The target is valyl-tRNA synthetase from Pseudomonas.

Target sequence: MRKTWIALMPLVIAGVAHSAQAKELATQDQYMCSWGAGTAARAQELKLSGVSLYAARQKIQVYKFAKSWMRMMALGITEQTYDSPSRFKPTAVRQSFYEDCVRYKLARK

Starting nanobody, numbered sequentially along the chain: DVQLVESGGGLVQPGGSLRLSCAASESIFKNNVMAWYRQGPGEQRELVAVIAVGGRTSYADSVKGRFTISRDNAKNMVYLLMSNLRPEDTAVYYCNRFMRGPWGQGTQVTVSS

Co-folded model of the target and the binder:
Amino acid sequence: MRKTWIALMPLVIAGVAHSAQAKELATQDQYMCSWGAGTAARAQELKLSGVSLYAARQKIQVYKFAKSWMRMMALGITEQTYDSPSRFKPTAVRQSFYEDCVRYKLARK
Amino acid sequence: DVQLVESGGGLVQPGGSLRLSCAASESIFKNNVMAWYRQGPGEQRELVAVIAVGGRTSYADSVKGRFTISRDNAKNMVYLLMSNLRPEDTAVYYCNRFMRGPWGQGTQVTVSS
Repeated sequence: MRKTWIALMPLVIAGVAHSAQAKELATQDQYMCSWGAGTAARAQELKLSGVSLYAARQKIQVYKFAKSWMRMMALGITEQTYDSPSRFKPTAVRQSFYEDCVRYKLARK
Repeated sequence: DVQLVESGGGLVQPGGSLRLSCAASESIFKNNVMAWYRQGPGEQRELVAVIAVGGRTSYADSVKGRFTISRDNAKNMVYLLMSNLRPEDTAVYYCNRFMRGPWGQGTQVTVSS
């Protein structure tokens, strides 16, 4: 008689344990990281399409942000995206930004 | 390990001025948007000022008109000139590339009457 089911369950539990650290990130920080990732992906999309940094900044400045700090972040993300030599797909930039943002938020002392 | 060194903090009276300095490694500084952040007691780290490679700046509303961020690309230095300081500006100030770690130790600014 084989008890293979018991031996396989620890691997699944280990994967869940890594997810538990991500749950410690506050909901507001998760929202900011997702929103920032979307902003970075949009900026990369514009860059790859040949839109100038000036034109990209103008699009951001006419957008109605819910909070005043969001414009500052959107401009900063867009400047950083354009300053990077990266030609990665916007979806890759979204994922990379989100992962870095989560790591940055969790690195509080 | 020591990729960022913030300095220039201290104890200052309300209305006073301080100039913070940030020495960054080339890998952190070059071709990166740089920023100053601050963290008050029991608070999350918040973005204060941003400076792009080309020199474009932006500021949090709470410091606009009082703080000036600048950079020296030849020396890999970032500065924050703080004027008309208020007790609410009391925090540990950190320099870094925009929205990325790792972090330095920061420099304490205390504004006390």

Every complex described here is a computed model, and every binding outcome is a prediction rather than a measurement.

The first variant makes two swaps in the binder: R to G at position 56, in CDR2, and F to Y at position 98, in CDR3. R56 lies against the target's like-charged R57, while F98 rests on target M73, G76 and I77. The pair underperforms badly in silico, so the starting design remains the current lead. No reliable pose emerges, and neither swap can be blamed alone.

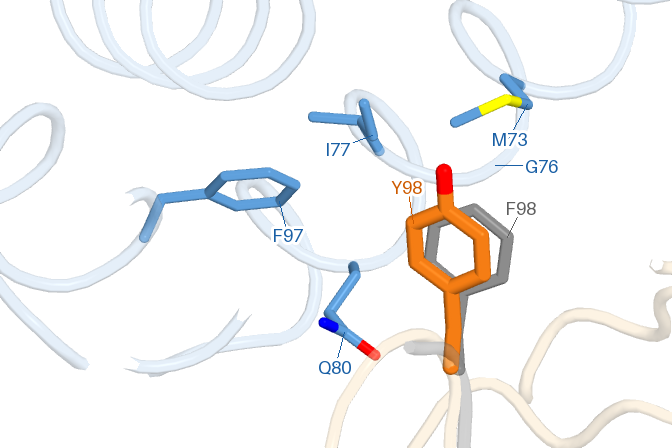
F to Y at position 98, overlaid on the earlier pose, with the old side chain gray, the new one orange and target M73, G76, I77, Q80 and F97 blue. Dashes in these pictures mark polar contacts in a single prediction; a bond that most other predictions lack is treated as absent in the text.

Next come V to N at position 33, in CDR1, and Y to I at position 59, in CDR2. V33 contacts target E79 and Q80, and Y59 grazes target M72. This variant is a poorer predicted binder. Its placement is too uncertain to show which swap matters.

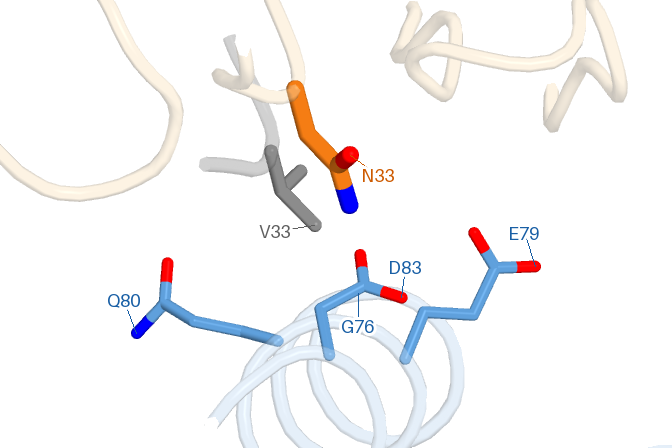
V to N at position 33, near target G76, E79, Q80 and D83.

A single swap, F to V at position 98, replaces the ring lying on target M73, G76 and I77. The calculation disfavors it and finds no dependable pose. Valine may be too short to cover this patch of helix.

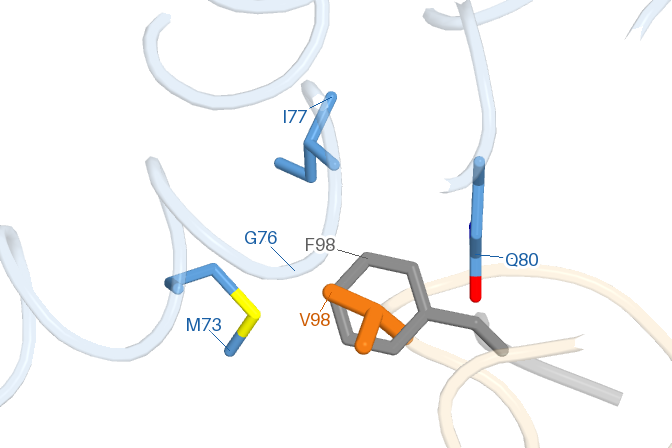
F to V at position 98, with target M73, G76, I77 and Q80.

F to L at position 98 offers another aliphatic side chain to the same target residues. It outperforms the start in silico and becomes the current lead. L98 keeps the ring's partners, and binder N31 and N32 gain hydrogen bonds to target Q80, although contacts with target S68 and D83 and a salt bridge to target D100 are lost. Glycine leaves a shallow hollow on a helix, and leucine plausibly fits the one at G76 well enough to let CDR1 settle closer.

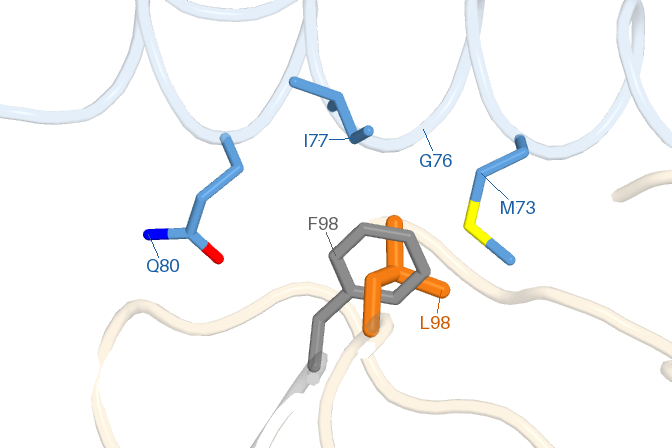
F to L at position 98, with target M73, G76, I77 and Q80.

M to I at position 99 alters a CDR3 residue that now touches target M32, G36, M73 and F97. Predicted binding is about the same, and M99 stays. Isoleucine keeps all but G36, while binder R100 regains its salt bridge to target D100 and CDR1 loses some contact. This greasy site appears to accept more than one hydrophobic shape.

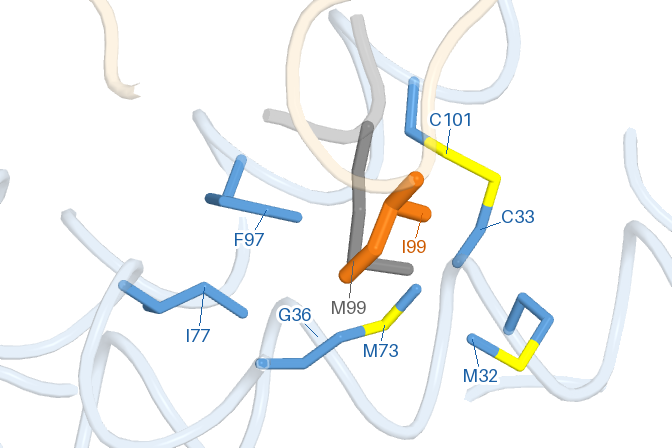
M to I at position 99, among target residues including M32, G36, M73 and F97.

In CDR2, V to T at position 53 adds a hydroxyl where valine only brushes target D83. The calculation has no real preference, and the lead is unchanged. T53 forms a hydrogen bond to D83, but binder N31 loses its bond to target Q80. The new bond may do little more than replace one to water.

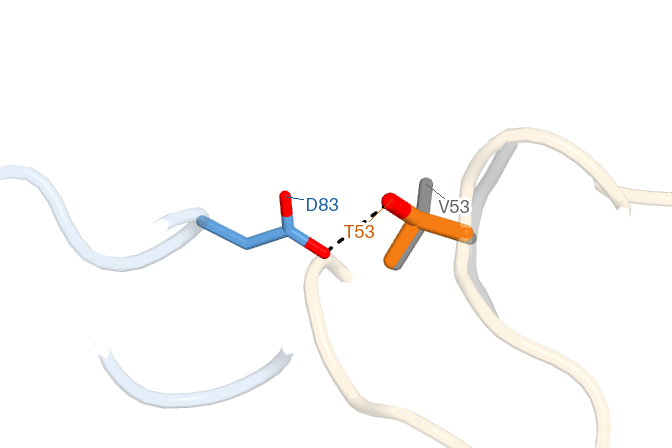
V to T at position 53, beside target D83.

L to S at position 98 puts a small polar group where leucine covers target M73, G76 and I77. The variant is expected to be a much weaker binder. It cannot be placed reliably, probably because serine supplies too little nonpolar surface.

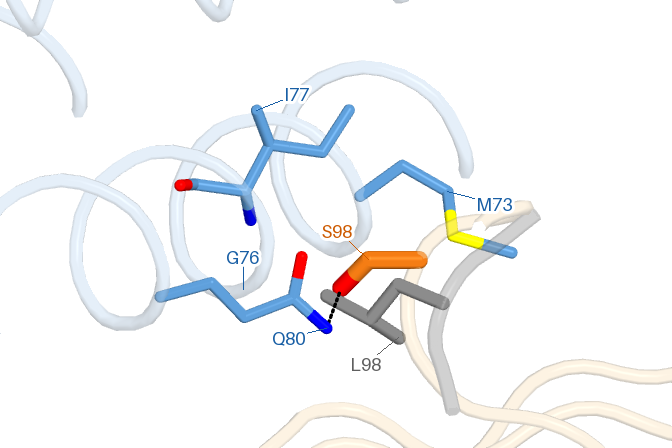
L to S at position 98, with target M73, G76, I77 and Q80.

L to Y at position 98 presents a large ring to that same patch. It is strongly disfavored by the calculation, again without a trustworthy pose. Tyrosine may be too bulky here, and its hydroxyl costly to bury.

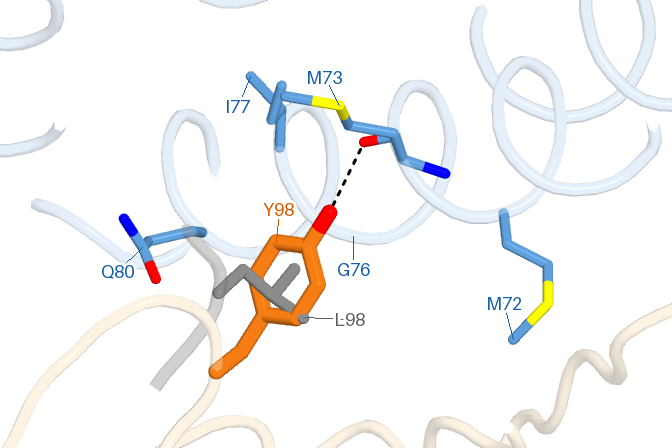
L to Y at position 98, with target M72, M73, G76, I77 and Q80.

V to F at position 33 enlarges a residue that sits against target G76, E79 and Q80 and bonds to Q80 through its backbone. The result is a far poorer predicted binder. F33 still reaches G76 and E79, but binder residues 31 to 33 lose their hydrogen bonds to Q80. The ring likely props CDR1 away from the helix.

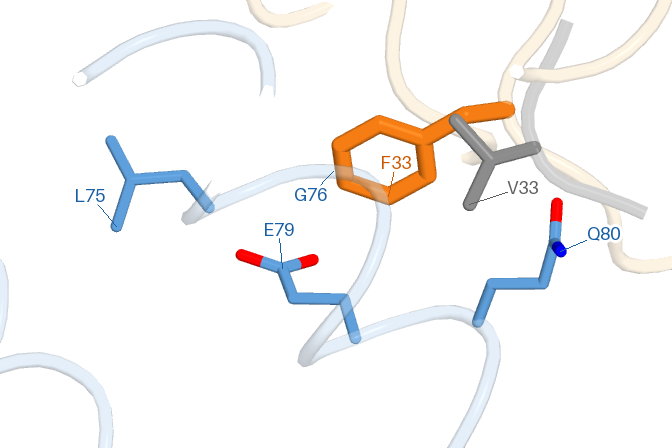
V to F at position 33, near target L75, G76, E79 and Q80.

M to S at position 99 shortens the side chain spanning target M32, G36, M73 and F97. This variant underperforms in silico. Serine only skims target F97 and C101, the binder shifts, and its N31 and N32 let go of target Q80. Since isoleucine is tolerated, the lost hydrophobic contact is the likely cause.

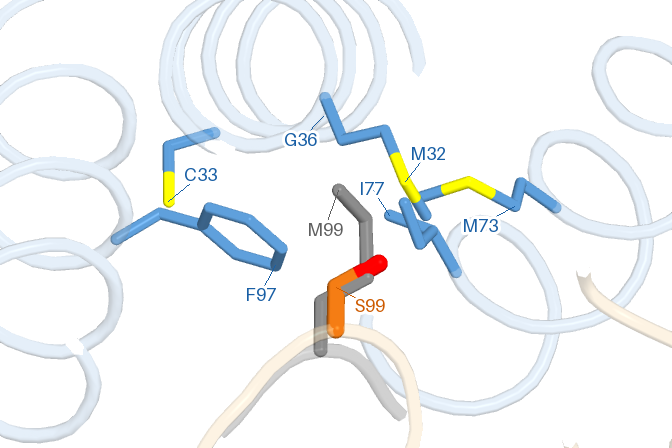
M to S at position 99, among target residues including M32, G36, M73 and F97.

Another variant combines V to I at position 50 with G to E at position 101. V50 lightly touches target M72 and G76, as G101 does target Y104. It performs on a par with the lead in silico, and neither swap is kept. I50 packs against M72 and E101 against target Y104 and A107, while binder Q44 loses a hydrogen bond to target Q28. Gains and losses may cancel.

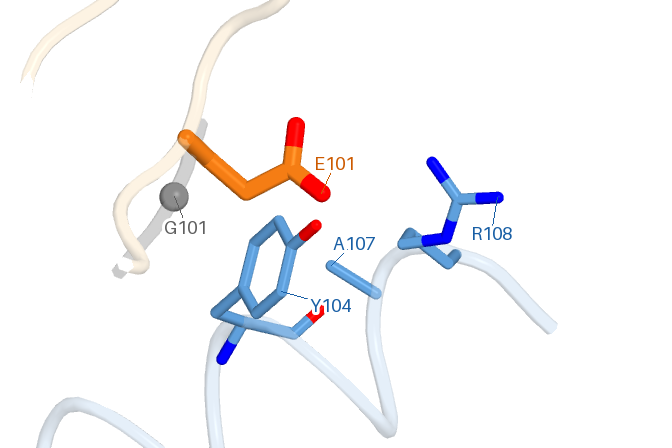
G to E at position 101, near target Y104, A107 and R108.

N to D at position 96 puts a negative charge on a CDR3 residue with no consistent target contact. The calculation favors it, making the design with D96 and L98 the current lead. The contacts do not explain why: D96 also has no steady partner, and binder N32 loses its packing against target Q80. Longer-range electrostatics or an effect on loop shape could contribute.

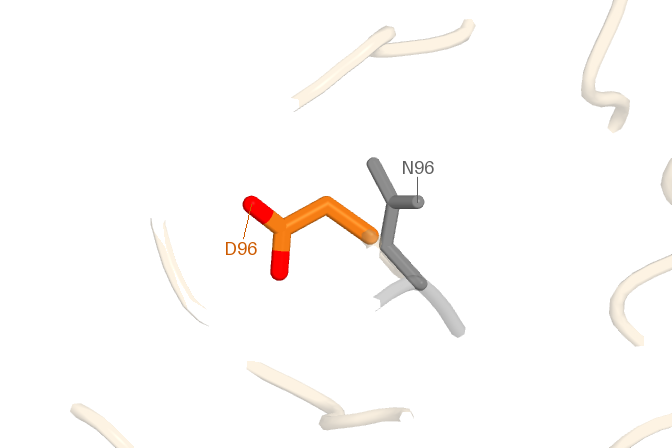
N to D at position 96, with no target residue close enough to draw.

On this background, L to F at position 98 restores the original ring where leucine meets target M73, G76 and I77. The variant is expected to be a far weaker binder. F98 touches the same residues, and binder R100 loses contact with target F97. That hardly accounts for so large a drop, though the direction agrees with the earlier preference for leucine.

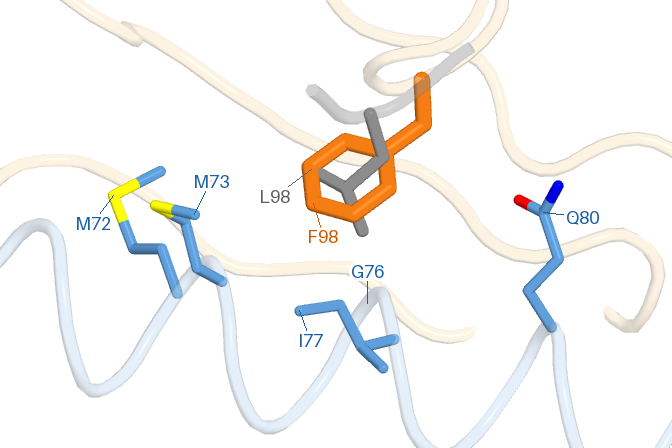
L to F at position 98, with target M72, M73, G76, I77 and Q80.

N to S at position 32 trims a CDR1 residue now in only glancing contact with target Q80. It is disfavored by the calculation. S32 is just as peripheral, and binder R100 trades packing for a salt bridge with target D100, so the contacts offer no clear reason.

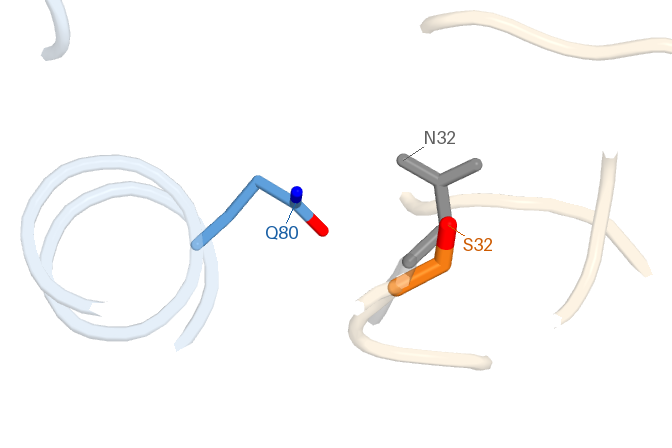
N to S at position 32, beside target Q80.

R to Y at position 56 replaces an arginine that lies against target R57 and, in this lead, forms a salt bridge with target E79. The variant is a poorer predicted binder. Tyrosine rests on target L75 and E79, removing both the like-charge pairing and the bridge. The attraction to E79 seems to outweigh the repulsion from R57.

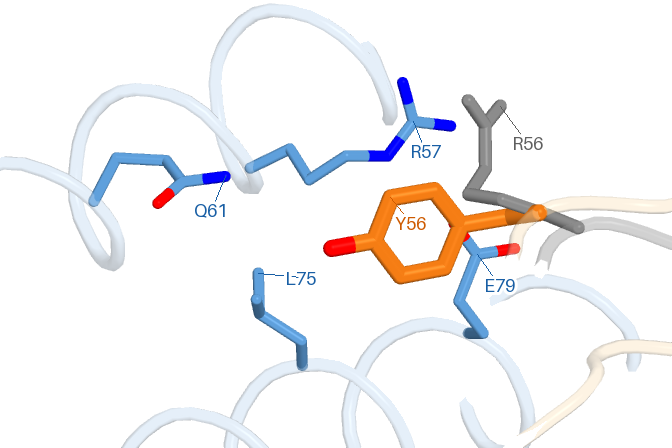
R to Y at position 56, near target R57, Q61, L75 and E79.

G to N at position 101 adds an amide where glycine scarcely reaches target Y104. It underperforms the lead in silico. N101 gains a hydrogen bond to target K105 and contact with target R108, but binder R100 moves its packing from target F97 and D100 to Y104. The rearrangement may cost more than the new bond returns.

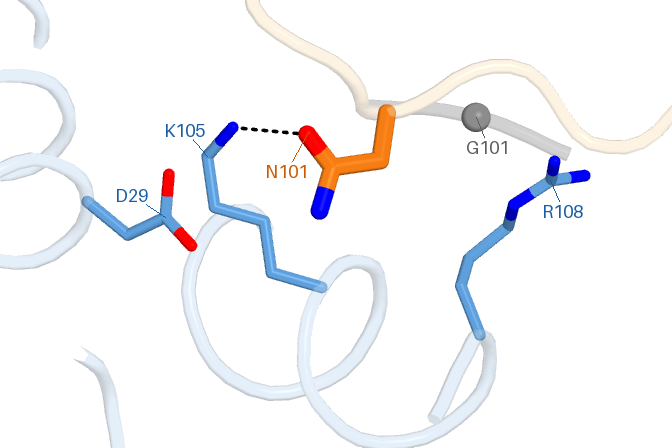
G to N at position 101, with the old binder overlaid on the new pose, near target D29, K105 and R108.

M to P at position 99 is paired with R to G at position 100. M99 contacts target M32, G36, M73 and F97, while R100 bonds to target Q80 and leans on target F97 and D100. The variant is expected to be a stronger binder and becomes the current lead. In a shifted pose, P99 packs against target M32, M73, F97 and C101, and both new residues make backbone hydrogen bonds to target K105. Binder V2 and I28 reach target Y104, while L98 leaves target I77. Rigid proline beside flexible glycine may reshape the loop while preserving hydrophobic contact, but neither swap is tested alone.

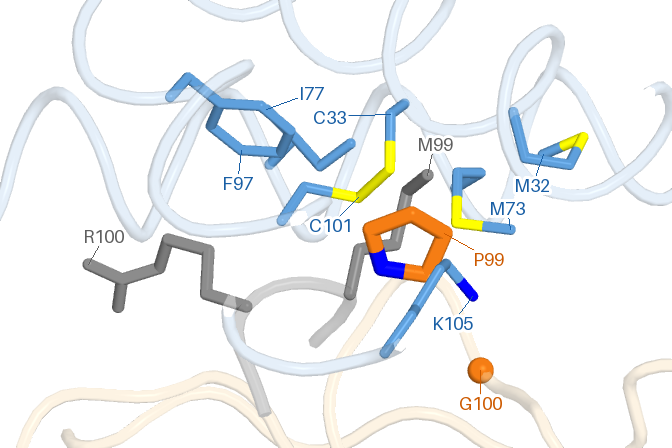
M to P at position 99 and R to G at position 100, near target M32, M73, F97, C101 and K105.

This design, carrying D96, L98, P99 and G100, is the best overall and a far better predicted binder than the start, with a confidently modeled interface.

Its sequence: DVQLVESGGGLVQPGGSLRLSCAASESIFKNNVMAWYRQGPGEQRELVAVIAVGGRTSYADSVKGRFTISRDNAKNMVYLLMSNLRPEDTAVYYCDRLPGGPWGQGTQVTVSS

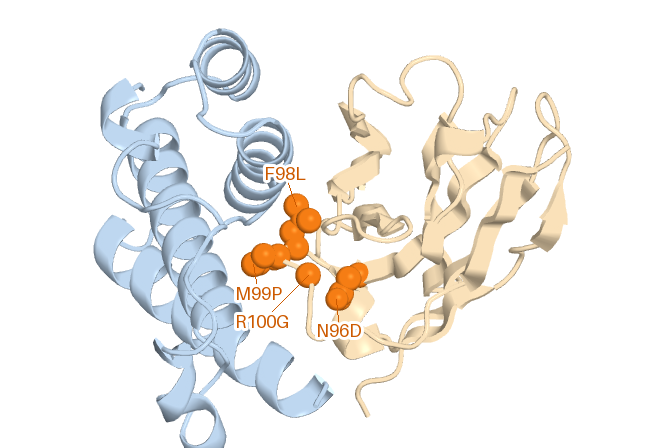
The whole final complex, with the target pale blue, the binder pale orange and side chains that differ from the start as orange spheres.

The predictions favor a binder that sets moderately sized hydrophobic CDR3 residues against the target's helices. At binder position 98, over target M73 and G76, leucine is preferred to phenylalanine, and valine, serine and tyrosine are best avoided. Position 99 needs nonpolar contact with target M32, M73 and F97: methionine and isoleucine serve about equally, serine falls short, and proline together with G100 does best.

Polar contacts surround that core. In the final model, the backbone of binder residues 99 to 101 bonds to target K105, and binder R97 pairs with target D100. Binder D96 bonds to target Y104 and forms a salt bridge with target R108, although it is favored before those contacts appear. Outside CDR3, the calculation favors keeping compact V33 and its neighbor N32 near target Q80, and positively charged R56 beside target E79. It argues against a bulky ring at position 33, and against assuming that an added hydrogen bond, as at position 53 or 101, will improve predicted binding.